The binder covers a mostly helical surface of a phage protein, where exposed aromatic and aliphatic side chains lie among charged and polar ones. A 92-residue minibinder meets this surface mainly with its beta strands.

The target's sequence: MDEVLELLKLKLGISTSKRDIILENTIESVKVELKEMQGIELDLDNESHTAFLIDYAEFRYKGGEDIPRHLKWRLNNFYIKAGVKK

The starting binder's sequence: DDDEIRLVNLFGEEGVPVIYVLNGKPRLAIFLLKPDMSEEEKERFASRAAREILRENPEYVLEDLDTGRDEDGENFVVAIQLRRKTEEELLQ

Modelled complex:
């Protein structure tokens, strides 16, 4: 079982495996969204990236539509770090 | 890449990096300003930058203008989000 899935379940307060397929689909959908819509490819060996994936997946799982400001600023910081590293 | 505009060229070689995202994604212009600018100076810069970007990109409108600090706290950040005009907006 994926560590990301286990951490997401913990954050949502879910202890059963009955929602595992939906949660896994949400995680994968967020990865695809970040890559294709935002141009961000996450490195899951990086704990900051993993934490962001979990927070974003929680947002989408709960039916989130408009990206909240705190997630927008985390996205902004991804772009800032990419530009500064040049 | 081909669609990126470096706003440094619009404001000379002042060293304010500009980043925005392409290809159907929201266009973002991100400015890193020195923390020693006054709040008034930062606000005037944000207004001017938004106006200049929209002048150079008339097919876009301002969707959001936000300010904050980068993760390290060393720079004041202006983030300008654009969206394409709708068909109705192009007709005015």
């Amino acid at each position: 079982m994926d560590e990301v899935l286990e951490l997401l379940k913990l954050k949502l307060g879910i202890s059963t495996s009955k929602r595992d397929i939906i949660l896994e689909n949400t995680i994968e959908s967020v990865k695809v969204e970040l890559k294709e819509m935002q141009g961000i490819e996450l490195d899951l060996d990086n704990e900051s990236h993993t934490a962001f994936l979990i927070d974003y997946a929680e947002f989408r799982y709960k039916g989130g539509e408009d990206i909240p400001r705190h997630l927008k600023w985390r996205l902004n910081n991804f772009y800032i770090k990419a530009g500064v590293k040049k | 890449d081909d669609d990126e505009i470096r706003l440094v060229n619009l404001f000379g070689e002042e060293g304010v990096p500009v980043i925005y995202v392409l290809n159907g994604k929201p266009r973002l212009a991100i400015f890193l300003l020195k923390p020693d600018m006054s709040e008034e100076e930062k606000e005037r810069f944000a207004s001017r930058a938004a106006r200049e970007i929209l002048r150079e990109n008339p097919e876009y409108v301002l969707e959001d203008l936000d300010t904050g600090r980068d993760e390290d706290g060393e720079n004041f950040v202006v983030a300008i989000q654009l969206r394409r005009k709708t068909e109705e907006e192009l007709l005015q």

Every structure here is a prediction, and every statement about binding is inferred from those predictions, with nothing measured. Each variant is made from, and compared with, the reference: the best design so far, initially the starting binder. Edited residues always belong to the binder, and the residues they touch belong to the target.

What happens with Leu28→Phe and Asp66→Leu? Leu28 rests on Tyr79, while Asp66 forms a salt bridge with the target's Arg69 and both hydrogen-bonds to and leans on Trp73. The variant is less likely to bind, by the model, and has no reliable placement on the target. Leucine can make neither polar contact, a plausible cost, though the bulkier ring at 28 may also contribute.

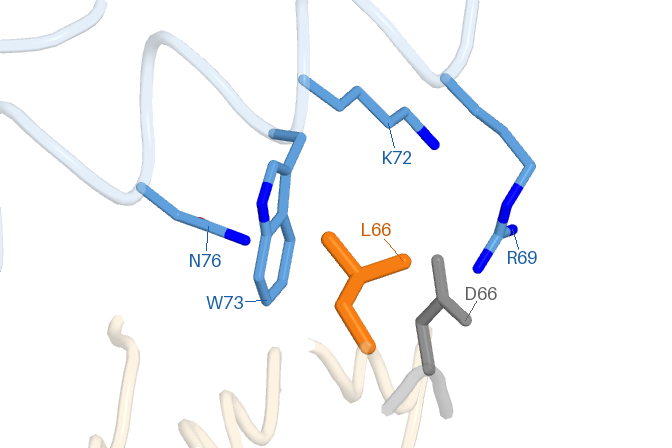
Asp66→Leu near Arg69, Lys72 and Trp73, with the old side chain gray, the new one orange and the target's residues blue. Throughout, dashed lines are the polar contacts of just the one model drawn; the text counts only contacts that most of the models share.

How do Glu71→Tyr and Ala79→Ser fare? Glu71, in a loop, pairs with Lys81 and hydrogen-bonds through its backbone to Asn77; the binder's Ala79 only grazes Asn76. Predicted binding is weaker, and the model cannot settle on a complex. Tyrosine lacks the negative charge that complements Lys81, which may be the reason.

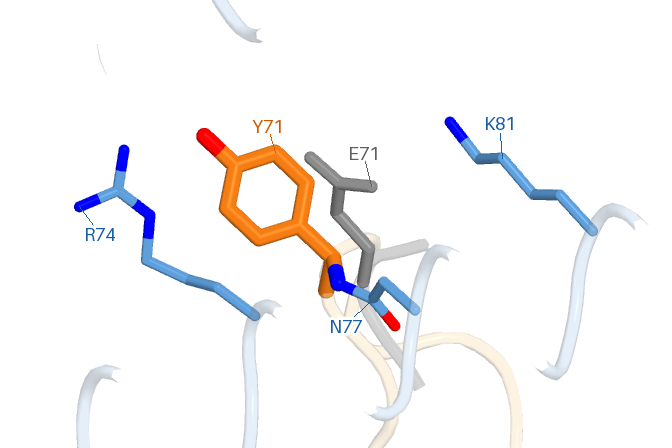
Glu71→Tyr with the target's Arg74, Asn77 and Lys81.

What about Asn23→Arg with Pro26→Val? Asn23 has no lasting contact, and Pro26 just brushes Met37 and Gln38. The modelled interaction gets stronger, making this the new reference. Arg23 lies against Tyr79, while Val26 has no consistent partner. Elsewhere, the binder's Ile19, Asp66 and Glu71 gain packing against the target's Ile80, Arg69 and Asn77, respectively. Arginine's long side chain suits an aromatic face, but the two edits share the credit.

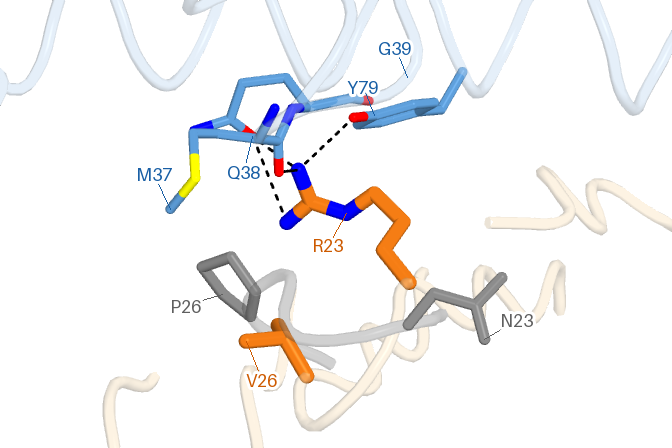
Asn23→Arg and Pro26→Val beside the target's Met37, Gln38, Gly39 and Tyr79.

What follows from Glu71→Arg and Val77→Ile? Glu71 holds Asn77 and Lys81, and the binder's Val77 sits against Trp73 and Ile80. This pair is predicted to bind more weakly, with no dependable bound structure. Arginine would put a positive charge beside Lys81, and isoleucine's extra carbon could crowd an existing fit.

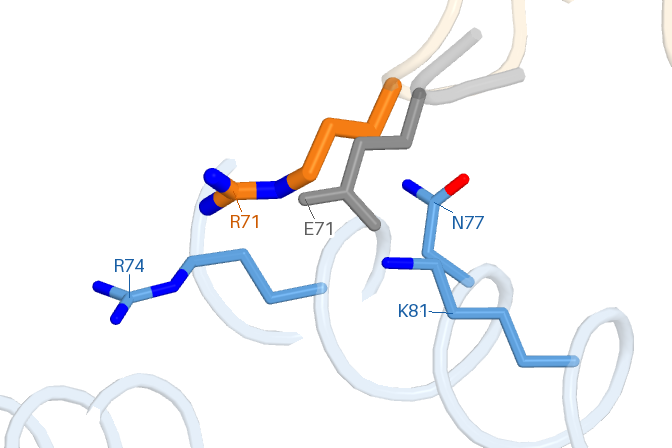
Glu71→Arg with the target's Arg74, Asn77 and Lys81.

Where do Ile19→Val and Thr67→Lys lead? Ile19 covers Ile80 and Gly83, and Thr67 makes a backbone hydrogen bond to the target's Arg69. By the model, binding becomes less likely. Lys67 keeps that bond, but Val19 loses its hold on the target, and the binder's Asp66 stops packing against the same arginine. Valine may be too short to span the gap.

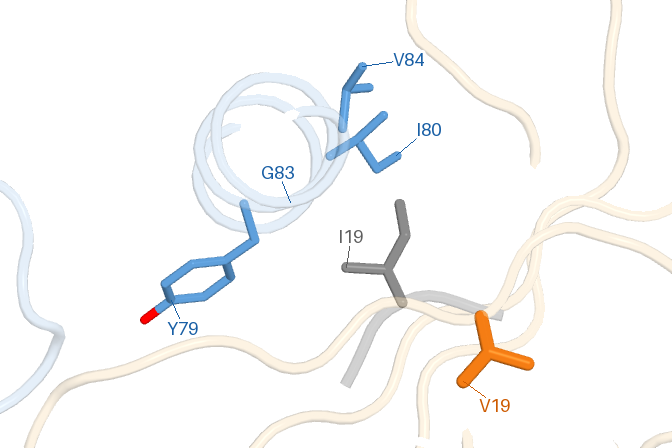
Ile19→Val near the target's Tyr79, Ile80, Gly83 and Val84.

How does the model judge Val21→Trp with Arg23→Asn? Both existing residues press on Tyr79. The computed interaction weakens. Trp21 finds no stable contact despite its size, and Asn23 hydrogen-bonds to the backbone of Glu36 instead of meeting the tyrosine. One new polar bond apparently does not make up for two lost contacts with the ring.

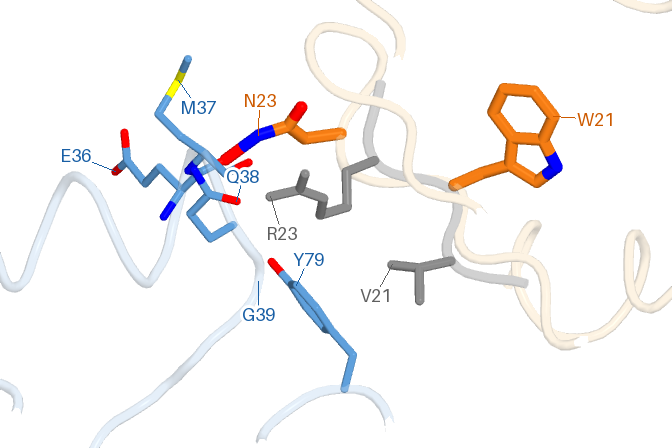
Val21→Trp and Arg23→Asn with the target's Glu36, Gly39 and Tyr79.

What do Leu28→His and Gly68→Ser do? Leu28 lies on Tyr79, and Gly68 makes glancing contact with Trp73. The variant is much less likely to bind, by the model, which offers no trustworthy arrangement of the pair. Histidine brings a polar ring to a nonpolar contact, and serine adds a side chain where room may be scarce; either could be responsible.

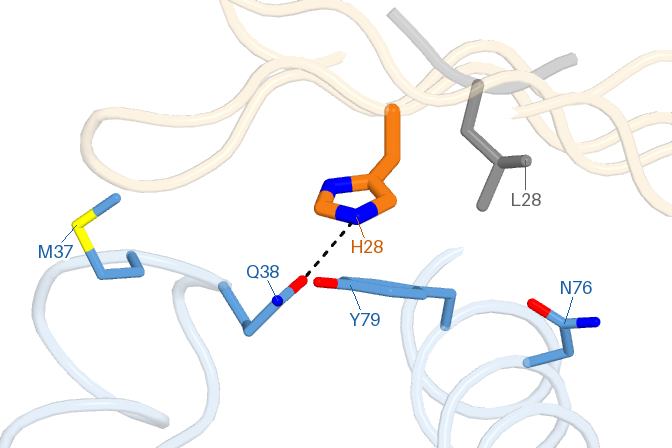
Leu28→His among the target's Met37, Gln38, Asn76 and Tyr79.

And Ile5→His together with Glu71→Thr? Ile5 touches Gly83, while Glu71 engages Asn77 and bridges to Lys81. Weaker binding is predicted. His5 has no regular partner. Thr71 keeps the backbone bond to Asn77 and adds another hydrogen bond to it, but loses the packing there and the salt bridge. At the target's Trp73, a backbone bond from the binder's Arg69 replaces the hydrogen bond from Asp66. The lost charge pair and nonpolar contacts probably outweigh the gains.

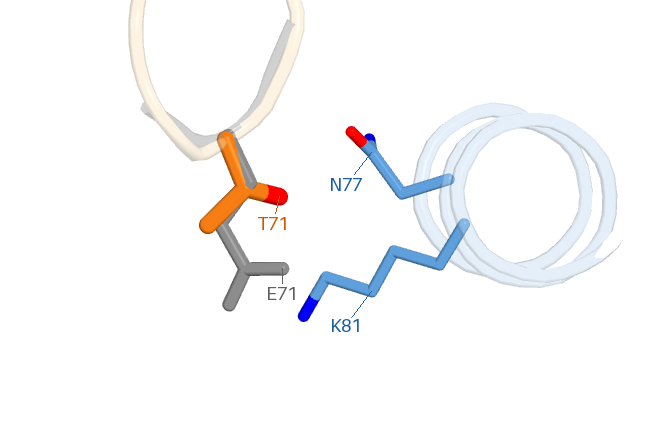
Glu71→Thr beside the target's Asn77 and Lys81.

What comes of Arg23→Tyr and Asp70→Ile? Arg23 leans on Tyr79, and Asp70, in a loop, sits at the fringe of Asn77 and Ile80. The modelled interaction gets weaker, and the binder's position becomes uncertain. A rigid ring may not follow arginine's path, or the loop may need its aspartate; there are no reliable contacts to decide between them.

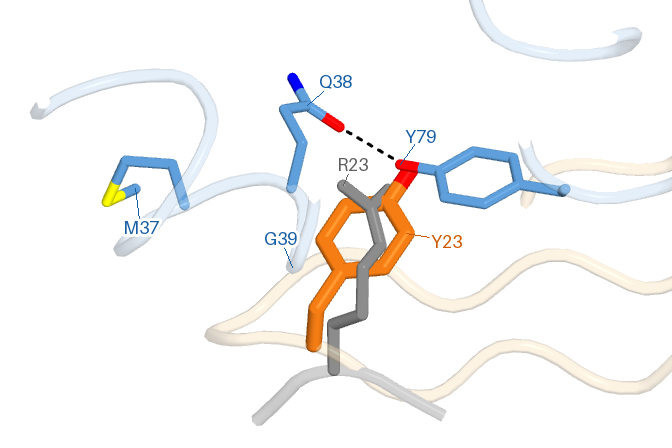
Arg23→Tyr near the target's Gln38, Gly39 and Tyr79.

How do Leu28→Ile and Asp64→Ala compare with the reference? Leu28 meets Tyr79, and Asp64 forms a salt bridge with Lys72. The model rates binding as less likely and yields no convincing complex. Alanine cannot pair with the lysine, and isoleucine branches closer to the backbone than leucine, so both charge and shape may suffer.

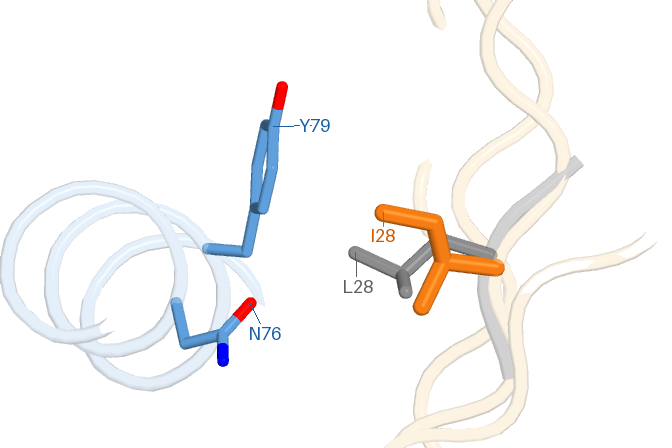
Leu28→Ile with the target's Asn76 and Tyr79.

What is the effect of Leu28→Met and Glu71→Asp? Leu28 contacts Tyr79; Glu71 lies against Asn77, bonds to it through the backbone and pairs with Lys81. This variant is predicted to bind more tightly and becomes the reference. Met28 only skims Asn76 and Tyr79. Asp71 keeps all of glutamate's contacts and adds a hydrogen bond to Asn77. The shorter acid seems to serve both partners, unlike threonine, although methionine's share cannot be separated. The binder's Arg69 again replaces Asp66 in bonding to Trp73, a swap that also came with the weaker threonine variant.

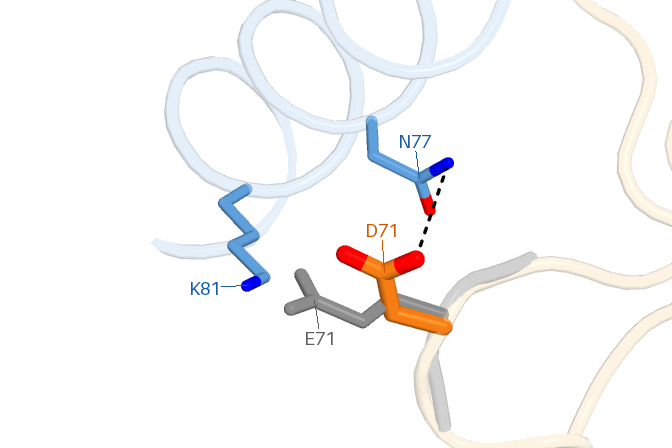
Glu71→Asp beside the target's Asn77 and Lys81.

What happens with Ile19→Leu and Val21→Gln? Ile19 rests on Ile80 and Gly83, and Val21 on Tyr79. Predicted binding is far weaker. Leu19 shifts to Tyr79, and Gln21 makes no persistent contact. The binder's Val18 and Met28 gain packing on Ile80 and Tyr79, respectively, but its Arg23 loses the hydrogen bond and packing it has in the reference with Gly39, and its Lys25 loses a backbone bond to Met37. The beta-branched pair may help hold this whole edge of the sheet in position.

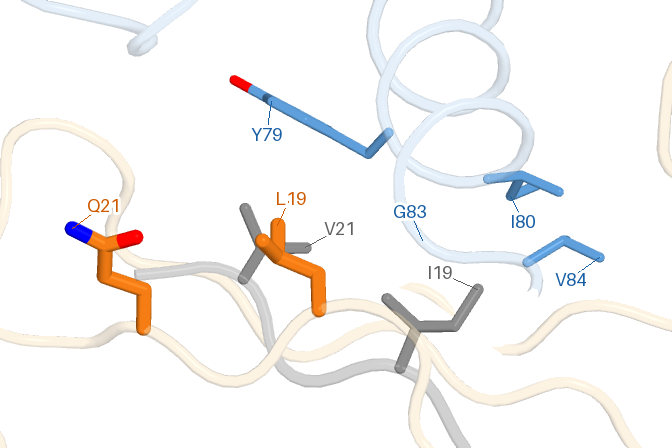
Ile19→Leu and Val21→Gln with the target's Tyr79, Ile80 and Gly83.

What about Pro17→Arg and Leu22→Asn? Neither existing residue has a sustained contact with the target. The variant is more likely to bind, by the model, and takes over as the reference. Arg17 just reaches Val84, and Asn22 still has no partner, while the binder's Met28 now packs against Tyr79 and its Asp71 against Lys81. The edited residues' own contacts do not explain the gain; removing a proline from a strand might let the sheet settle better.

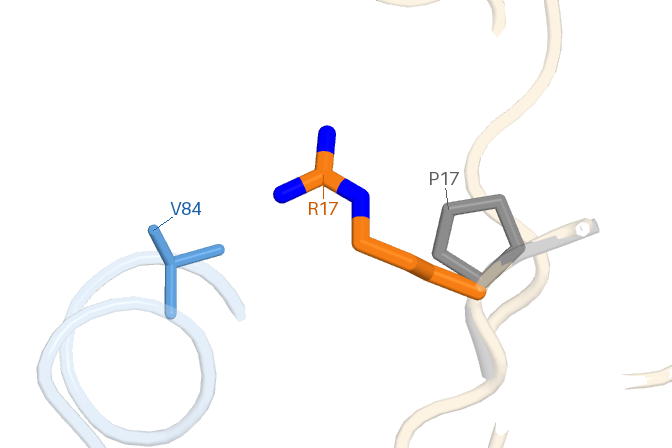
Pro17→Arg near the target's Val84.

How do Leu32→Asn and Thr67→Ile fare? Leu32 lies against Ile80, and the backbone of Thr67 bonds to the target's Arg69. The modelled interaction gets much weaker, leaving no credible bound arrangement. Asparagine is a poor partner for isoleucine's hydrocarbon surface, a likely cause, though a change in the strand around 67 cannot be excluded.

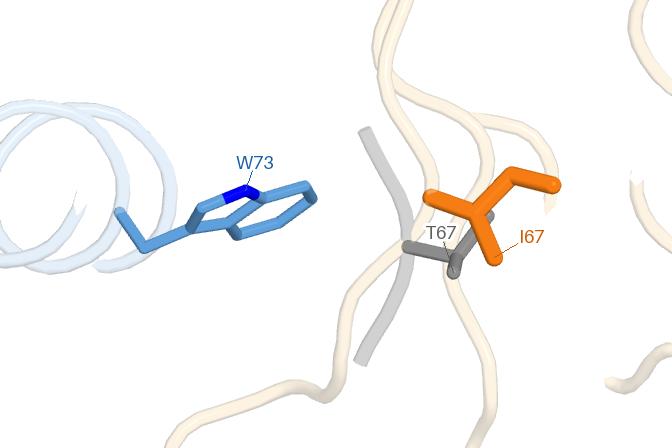
Thr67→Ile near the target's Trp73.

Where do Arg23→Trp and Arg69→Phe lead? Arg23 packs against Gly39 and Tyr79 and hydrogen-bonds to the glycine's backbone; the binder's Arg69 bonds through its own backbone to Trp73. The pair is expected to bind more weakly. Phe69 preserves its backbone bond. Trp23 touches Gln38 and Gly39 but gives up the hydrogen bond and Tyr79, and the binder's Asp71 no longer packs on Lys81. Bulk seems a poor substitute for arginine's reach and polar tip.

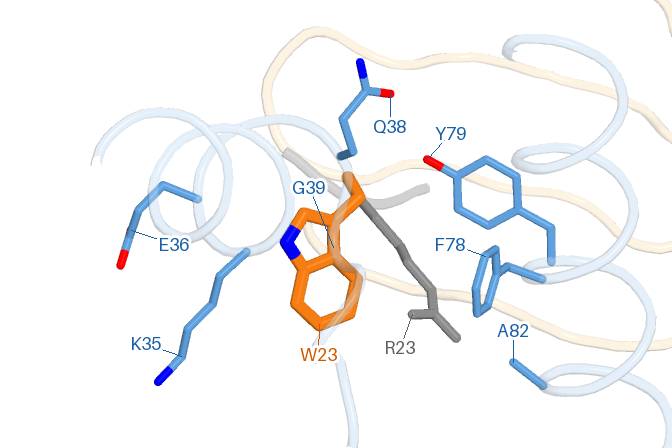
Arg23→Trp among the target's Gln38, Gly39 and Tyr79.

What do Ile19→Asn and Arg23→His do? Ile19 covers Ile80 and Gly83, while Arg23 spans Gly39 and Tyr79. Binding is far less likely, by the model, and no well-defined complex emerges. A polar amide at 19 and a shorter side chain at 23 plausibly loosen two anchors on the same strand.

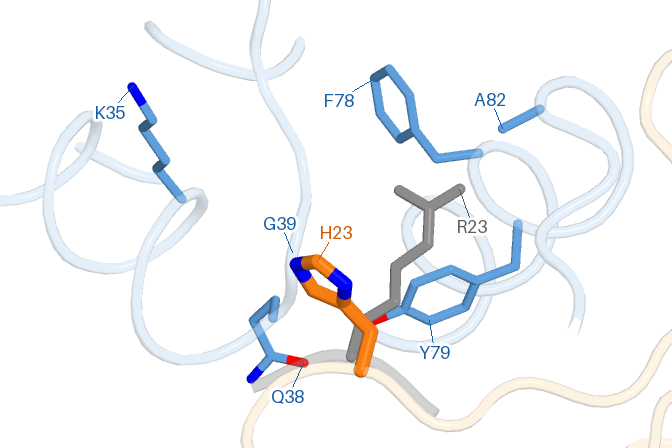
Arg23→His with the target's Gln38, Gly39 and Tyr79.

And Asp1→Asn with Arg23→Asn? Asp1, at the chain's tip, makes no stable contact; Arg23 bonds to Gly39 and packs against both it and Tyr79. The prediction is for much weaker binding. Asn1 stays unengaged, and Asn23 merely lies against Gly39, without the hydrogen bond or the tyrosine contact. Since position 1 has no partner either way, losing the arginine is the likelier cause.

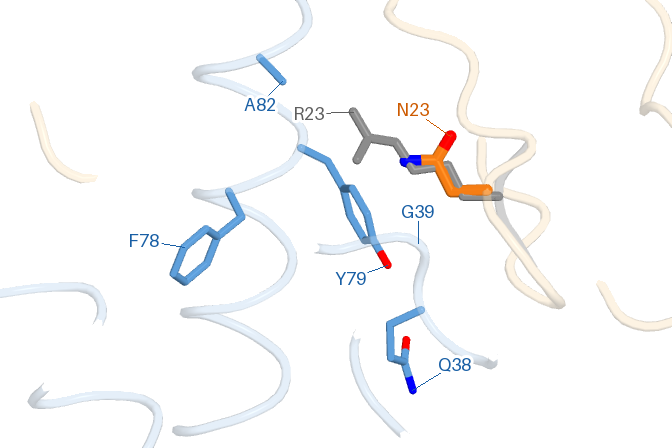
Arg23→Asn beside the target's Gln38, Gly39 and Tyr79.

The best design overall is the reference established by Pro17→Arg and Leu22→Asn, which also carries Asn23→Arg, Pro26→Val, Leu28→Met and Glu71→Asp. It is predicted to bind far more tightly than the starting binder, and its interface is modelled with confidence.

Its sequence: DDDEIRLVNLFGEEGVRVIYVNRGKVRMAIFLLKPDMSEEEKERFASRAAREILRENPEYVLEDLDTGRDDDGENFVVAIQLRRKTEEELLQ

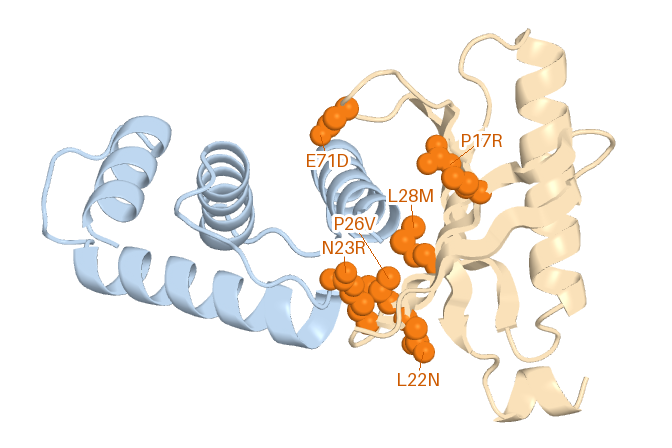
The whole final complex, with the target pale blue, the binder pale orange and side chains that differ from the start as orange spheres.

So what does this target want from a binder? The predictions favor a nonpolar center of modestly sized side chains. The binder's Val21, Val26, Met28 and Ile30 surround the target's Tyr79, while its Ile19, Ile30, Leu32 and Val77 cover Ile80, with Val77 also meeting Trp73. At one edge, they favor a long hydrogen-bond donor, Arg23, joining the target's Tyr79 and Gly39.

They also favor acids opposite the target's positive charges: Asp64 for Lys72, Asp66 for Arg69, and Asp71 for Lys81 and neighboring Asn77. Backbone bonds from binder positions 25, 67, 69 and 71 complete the interface, and those at 67, 69 and 71 can survive a change of side chain.

Because the edits come in pairs, individual effects remain inferences. Still, the predictions argue against removing or reversing those negative charges, putting rings at binder positions 21, 23 or 28, shortening Arg23, reshaping Ile19, or placing polar side chains at 19, 21 or 32.